Client: An exposed phenylalanine, surrounded by acidic residues, marks this site on glycine cleavage system H protein. A 71-residue helical minibinder is modelled against it.

Target: MYPENFRYTKDHEWVKIEGDTASVGITDFAQSQLGDVVFVELPEIGEELKSHQTLGVVESVKAVSDIYSPISGEVTEVNEGLNDVPEILNQDPHSKGWIIKLKIKDKSELDELMSASEYEKYLEGLKDEE

Starting binder: SRRRERERRRAEKRNENLFNVMMRFLGQLEPEDREEVEEIMEDFDLNDAEDLLEIIEIILELLKEEERRRQ

Modelled complex:
Amino acid sequence: MYPENFRYTKDHEWVKIEGDTASVGITDFAQSQLGDVVFVELPEIGEELKSHQTLGVVESVKAVSDIYSPISGEVTEVNEGLNDVPEILNQDPHSKGWIIKLKIKDKSELDELMSASEYEKYLEGLKDEE
Amino acid sequence: SRRRERERRRAEKRNENLFNVMMRFLGQLEPEDREEVEEIMEDFDLNDAEDLLEIIEIILELLKEEERRRQ
């Protein structure tokens, strides 16, 4: 299920807003498409990201995928636990599977992201294209 | 060059992480499956990321099979 308080991208990232800070991860759909995750490349704390800039990489046994930042901001935290237990992304992508936290630079960028219901509708459109 | 040094360091970290992930999954296997994988590993280069990924895939398939047998 896709939390209603999150925002979503067409590239299957989520963002959770808490004041001036955002948490970012990949969606349940993204992890299901990747398969068993075995490695995550994390950015450095202090890195400045722009909207749609690559923030990291997820590697599974069958695929490698870039992770894009949904919004502009400065990396304030990275989930170091993913270095040890990358399969958290498969097991709990919307909670324990957060990847970075950002200090938000431009809140107006949130208006370009999808709500949970819009994301679910977007996913249904992808199934029809299979 | 410093660019090649950064790329080398990044590749080493990826290999270290893959090796640690492999060892953790290996430890989750039932003893007979673990011994079989350890024998197979003798034919692999554990410093090579592609070999590590192949071993991890083998281990994950065995873990899924073990879970099905417990159902």

How do they meet?

Consultant: The binder's first helix crosses that phenylalanine, the target's F39, along with V38, E41, E59, D84, P86 and E87. Its third helix meets the target's D36 and V61. All structures and outcomes here are computed estimates, and none has been measured.

Client: The first round changes the binder's R to K at position 14 and V to A at position 21. R14 lies on the target's F39 and pairs with its E59; V21 rests on its P86. Would you expect a destabilised complex?

Consultant: Yes, it is likely greatly destabilised, with no reliable pose predicted. Lysine lacks arginine's flat tip and alanine offers less packing surface, so either could be responsible.

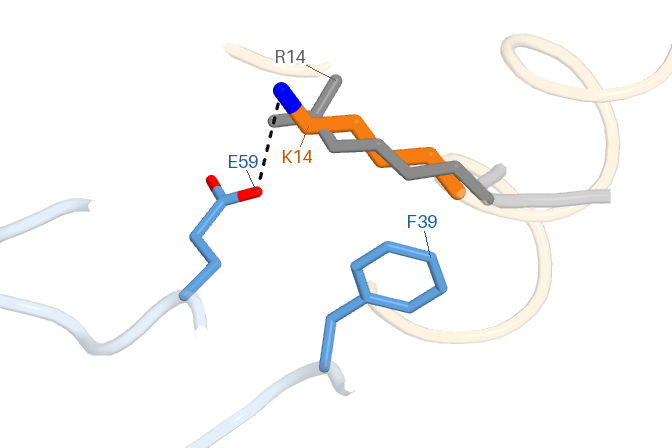
R to K at position 14 beside the target's F39 and E59, with the old side chain gray, the new one orange and target residues blue. Dashes in these pictures mark polar contacts in a single prediction; only those that persist from model to model count as bonds in the text.

Client: How is the favourability of binding affected by R to K at position 10? That first-helix arginine packs against the target's E41 and forms a salt bridge with it.

Consultant: It is predicted to go up, so this becomes the working design. K10 keeps the salt bridge with less packing, suggesting that charge is what matters here.

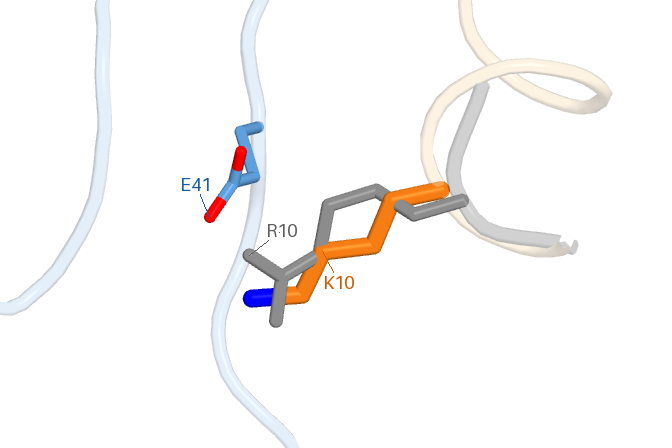
R to K at position 10, with the target's E41.

Client: Next come K to Y at position 10, the partner of the target's E41, and L to R at position 60, which leans on its D36. How does the interaction change?

Consultant: It is predicted to be sharply diminished, and no dependable pose emerges. Tyrosine cannot form the salt bridge, though the new arginine may also fit poorly.

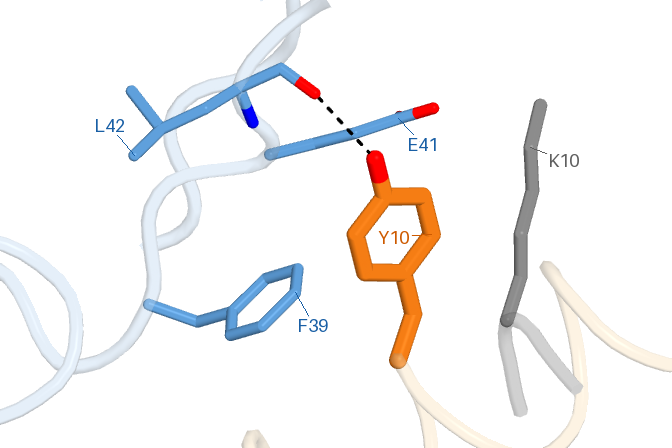
K to Y at position 10, near the target's F39, E41 and L42.

Client: Take P to E at position 31, in the second helix with no steady target contact, and E to A at position 57, against the target's V61. Would that beat the working design?

Consultant: Most likely, yes, and both carry forward. A57 still packs on V61, while E31 makes no lasting contact. The binder's N17 gains a hydrogen bond to the target's N83, and its L53 settles against the target's E59. Removing an acid facing this acidic surface may help, but neither change is isolated.

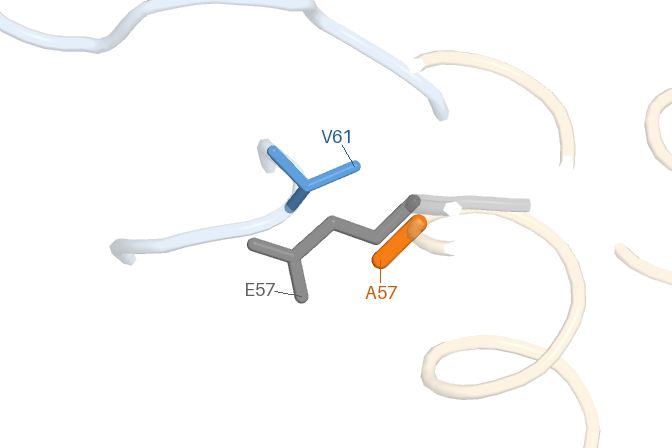
E to A at position 57, with the target's V61.

Client: Would R to W at position 14 and L to I at position 60 destabilise the complex? The old residues touch the target's F39 and E59, and its D36, respectively.

Consultant: Yes, severely, in the prediction, which finds no trustworthy pose. Tryptophan cannot supply the charge that E59 paired with, a plausible but unproven cause.

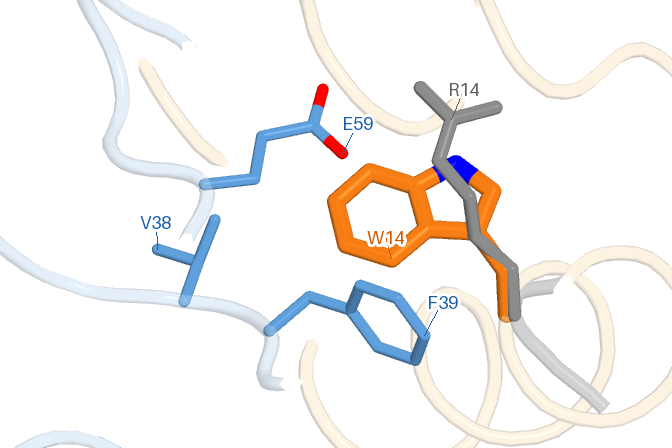
R to W at position 14, laid onto the earlier pose by the target's V38, F39 and E59.

Client: What happens to binding with K to G at position 10 and L to I at position 60? Those residues meet the target's E41 and D36, respectively.

Consultant: Predicted favourability goes down. I60 still packs against D36, but G10 loses touch with the target. The missing salt bridge and glycine's poor helix-forming tendency are likely suspects, although isoleucine may contribute.

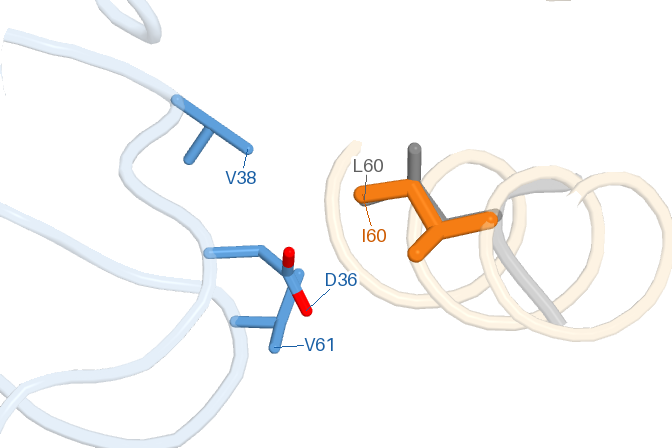
L to I at position 60, among the target's D36, V38 and V61.

Client: Describe the effect of N to Q at position 17 with A to L at position 57. N17 touches the target's F39 and hydrogen-bonds to its N83; A57 touches its V61.

Consultant: The modelled interaction is diminished. Yet Q17 keeps both contacts and adds packing on N83, while L57 still meets V61, so the contacts don't explain the loss.

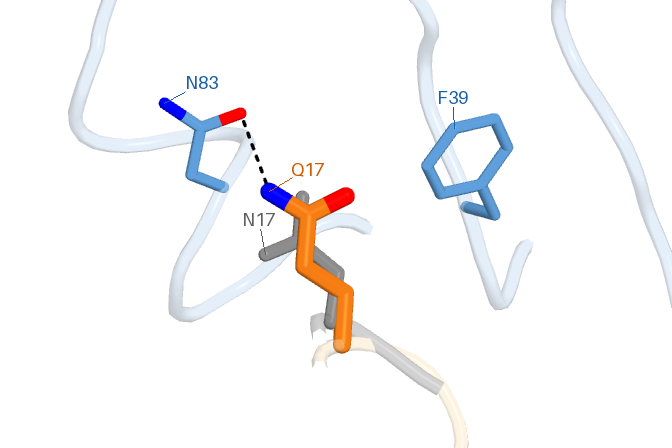
N to Q at position 17, with the target's F39 and N83.

Client: Suppose we build F to K at position 25 and K to L at position 64. F25 lies against the target's E87, and K64 pairs with its D36. Would that bind better?

Consultant: Probably not; it should fall far short. K25 takes over the salt bridge to D36, and L64 has no steady partner. The binder also loses its hydrogen bond to the target's N83 and its packing on V61. The relocated salt bridge apparently cannot compensate.

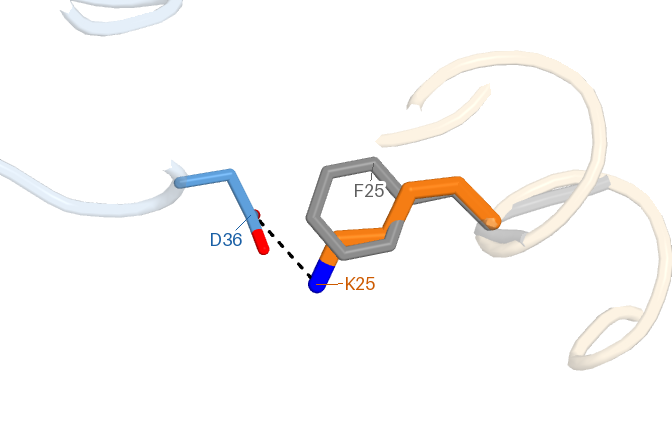
F to K at position 25 near the target's D36, with the old binder laid onto the new pose.

Client: Would V to T at position 21 alone destabilise the complex? The valine sits on the target's P86.

Consultant: Yes, it is likely destabilised. T21 only grazes the target's V38 and P86, and the binder's N17 loses its hydrogen bond. In this design, swapping a methyl for a hydroxyl may loosen the nonpolar packing.

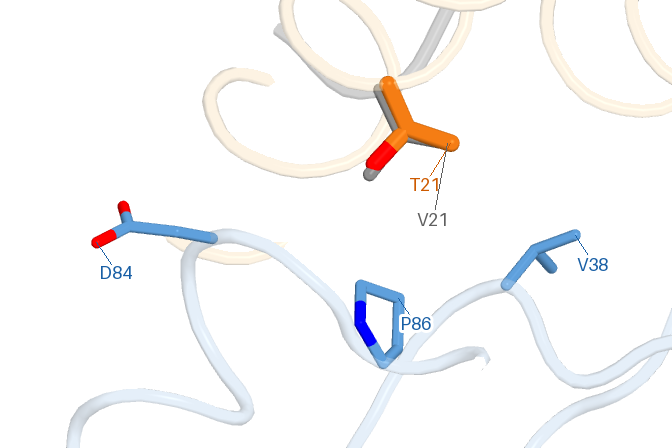
V to T at position 21, near the target's V38, D84 and P86.

Client: How does binding respond to V to L at position 21 and L to K at position 53? They currently rest on the target's P86 and E59, respectively.

Consultant: Computed favourability drops steeply. The pose shifts, putting L21 against the target's D36. The binder's K53 and K13 form salt bridges with the target's E59 and D84, but its N17 loses both contacts and its R24 loses a backbone hydrogen bond. New charge pairs seem a poor trade for the original fit.

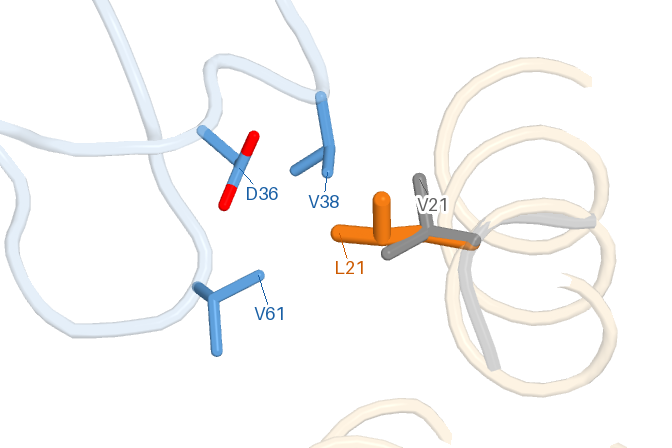
V to L at position 21 by the target's D36, V38 and V61, with the old binder laid onto the new pose.

Client: Consider N to E at position 17, beside the target's F39 and N83, and R to M at position 24. R24 hydrogen-bonds to the backbone of the target's D84 and pairs with its E87. How is the interaction altered?

Consultant: It is expected to weaken greatly, with no convincing pose. Adding an acid and removing a base both plausibly clash with such a negative surface.

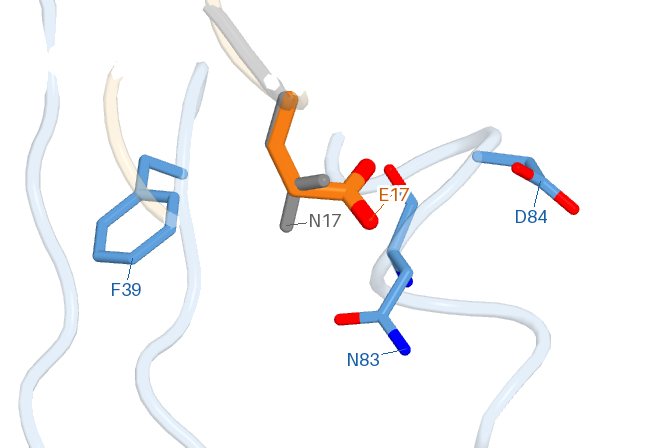
N to E at position 17, laid onto the earlier pose by the target's F39, N83 and D84.

Client: Would L to A at position 18 with R to F at position 24 outdo the working design? L18 covers the target's V38, while R24 holds its D84 and E87.

Consultant: Probably not; it is predicted to fall far behind, without a settled pose. Alanine would leave V38 less covered, and phenylalanine can make neither of arginine's polar bonds. Either loss could matter.

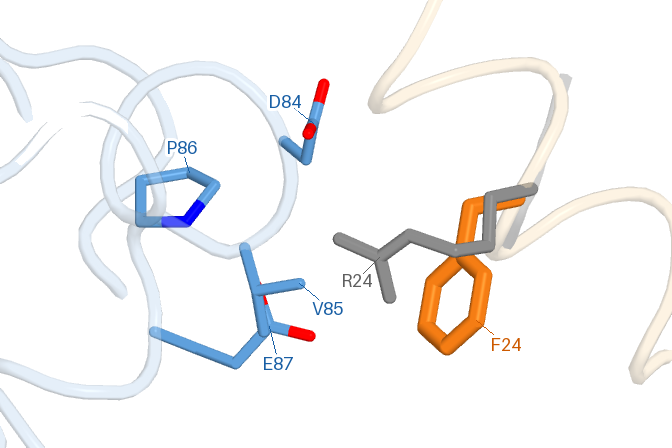
R to F at position 24, laid onto the earlier pose by the target's D84, V85, P86 and E87.

Client: Now R to V at position 14, on the target's F39 and E59, and F to Y at position 25, on its E87. Would you expect destabilisation?

Consultant: Yes, a large one is predicted. V14 touches F39 without the salt bridge, and Y25 hydrogen-bonds to the target's D36 in a shifted pose. The binder's N17 and V21 leave their former partners, which suggests the first helix has slipped along the site.

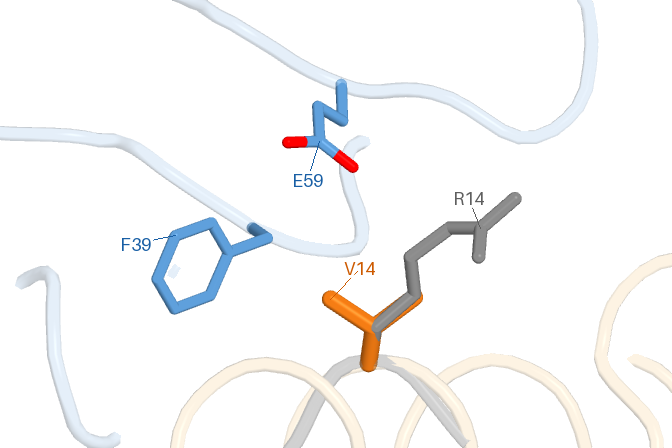
R to V at position 14 by the target's F39 and E59, with the old binder laid onto the new pose.

Client: How is binding affected by F to Y at position 44, a loop residue with no lasting target contact?

Consultant: It is predicted to be essentially unaffected, so F44 stays. The tyrosine likewise sits away from the target, presumably leaving its hydroxyl nothing to contribute.

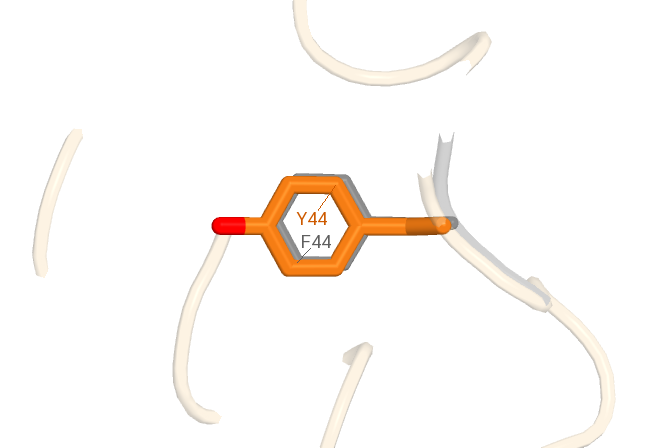
F to Y at position 44, with no target residue close enough to draw.

Client: What do F to E at position 25 and K to R at position 64 do to the interaction? The old side chains meet the target's E87 and D36, respectively.

Consultant: They greatly diminish it in the model, leaving the pose uncertain. Arginine preserves the positive charge, so repulsion between the new glutamate and E87 is the likelier cause, though it isn't isolated.

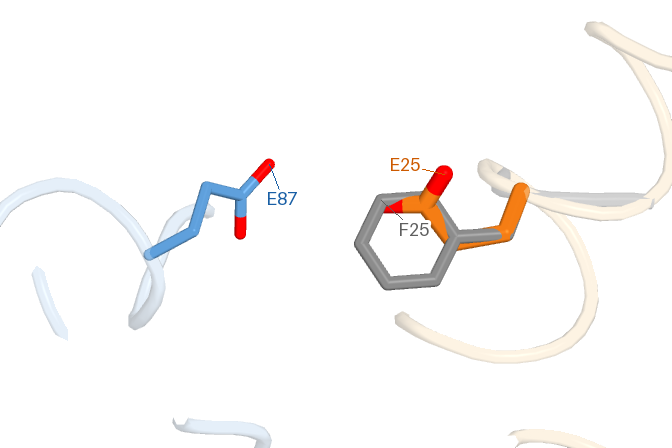
F to E at position 25, laid onto the earlier pose by the target's E87.

Client: If we made F to W at position 25, against the target's E87, and A to S at position 57, against its V61, would that beat the working design?

Consultant: Probably not; it is expected to fall short. W25 packs on the target's V38 and E87 and hydrogen-bonds to E87. S57 only brushes V61, which the binder's L60 now touches. Polar serine may suit that valine poorly, or tryptophan may be too bulky.

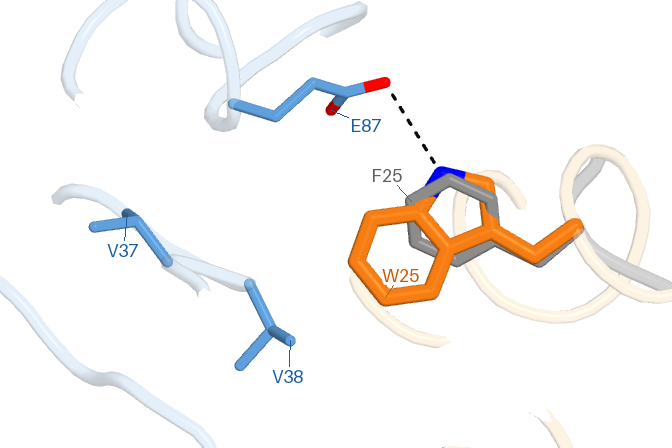
F to W at position 25, near the target's V37, V38 and E87.

Client: Would N to V at position 15 with V to T at position 21 destabilise the complex? N15 has no steady target contact; V21 rests on the target's P86.

Consultant: No, the complex is likely stabilised, and both changes join the working design. V15 has no regular target partner, and T21 again just skims the target's V38 and P86, but this time the binder's N17 keeps its hydrogen bond. Since T21 alone did worse, V15 appears to make the difference, though its contacts don't show how.

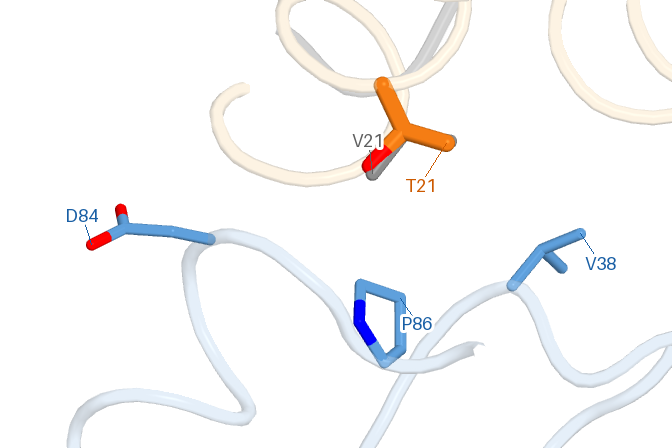
V to T at position 21, with the target's V38, D84 and P86.

Client: How does binding fare with R to Y at position 14 and N to I at position 17? Both old residues touch the target's F39, with R14 also bonding to its E59 and N17 to its N83.

Consultant: Predicted favourability falls sharply. Both newcomers still touch F39, but Y14 offers E59 a hydrogen bond in place of a salt bridge, I17 cannot bond to N83, and the binder's L53 leaves E59. Packing alone seems insufficient here.

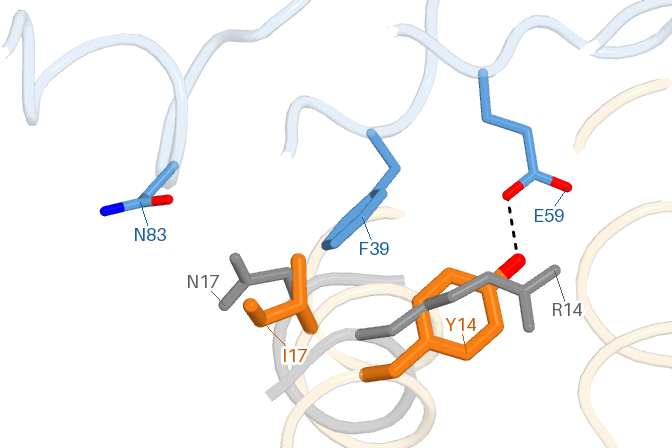
R to Y at position 14 and N to I at position 17, with the target's F39, E59 and N83.

Client: Which design comes out best overall?

Consultant: The one carrying K10, V15, T21, E31 and A57, predicted to bind far better than the starting binder.

Final binder: SRRRERERRKAEKRVENLFNTMMRFLGQLEEEDREEVEEIMEDFDLNDAEDLLEIIAIILELLKEEERRRQ

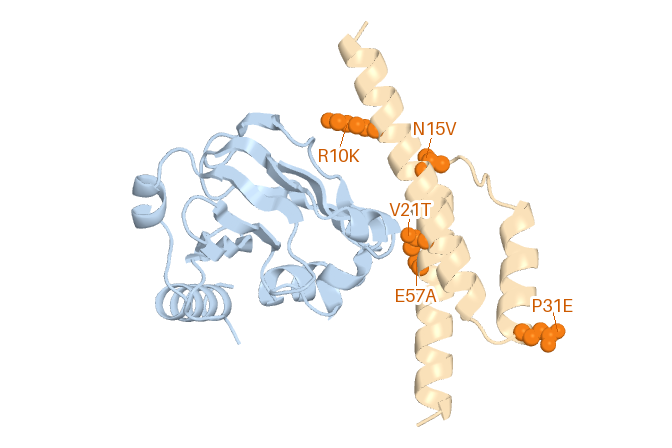
The final complex, with the target pale blue, the binder pale orange and side chains that differ from the start as orange spheres.

Client: So what does this target want from a binder?

Consultant: The predictions favor positive side chains facing its acids: the binder's K10 at the target's E41, R14 at E59, R24 at E87 and the D84 backbone, and K64 at D36. Between them, they favor the binder's N17 on the target's F39 and N83, with nonpolar packing from L18 on V38, F25 on E87, L53 on E59, a small A57 on V61 and L60 on D36. Threonine at binder position 21 is favored only alongside valine at 15.

They disfavor replacing the binder's R14, R24 or F25, adding acids at the interface, and trading the original pose for new contacts. Those warnings come from paired changes, so individual blame is uncertain. The binder's E50 remains close to the target's E59, an untested possible repulsion.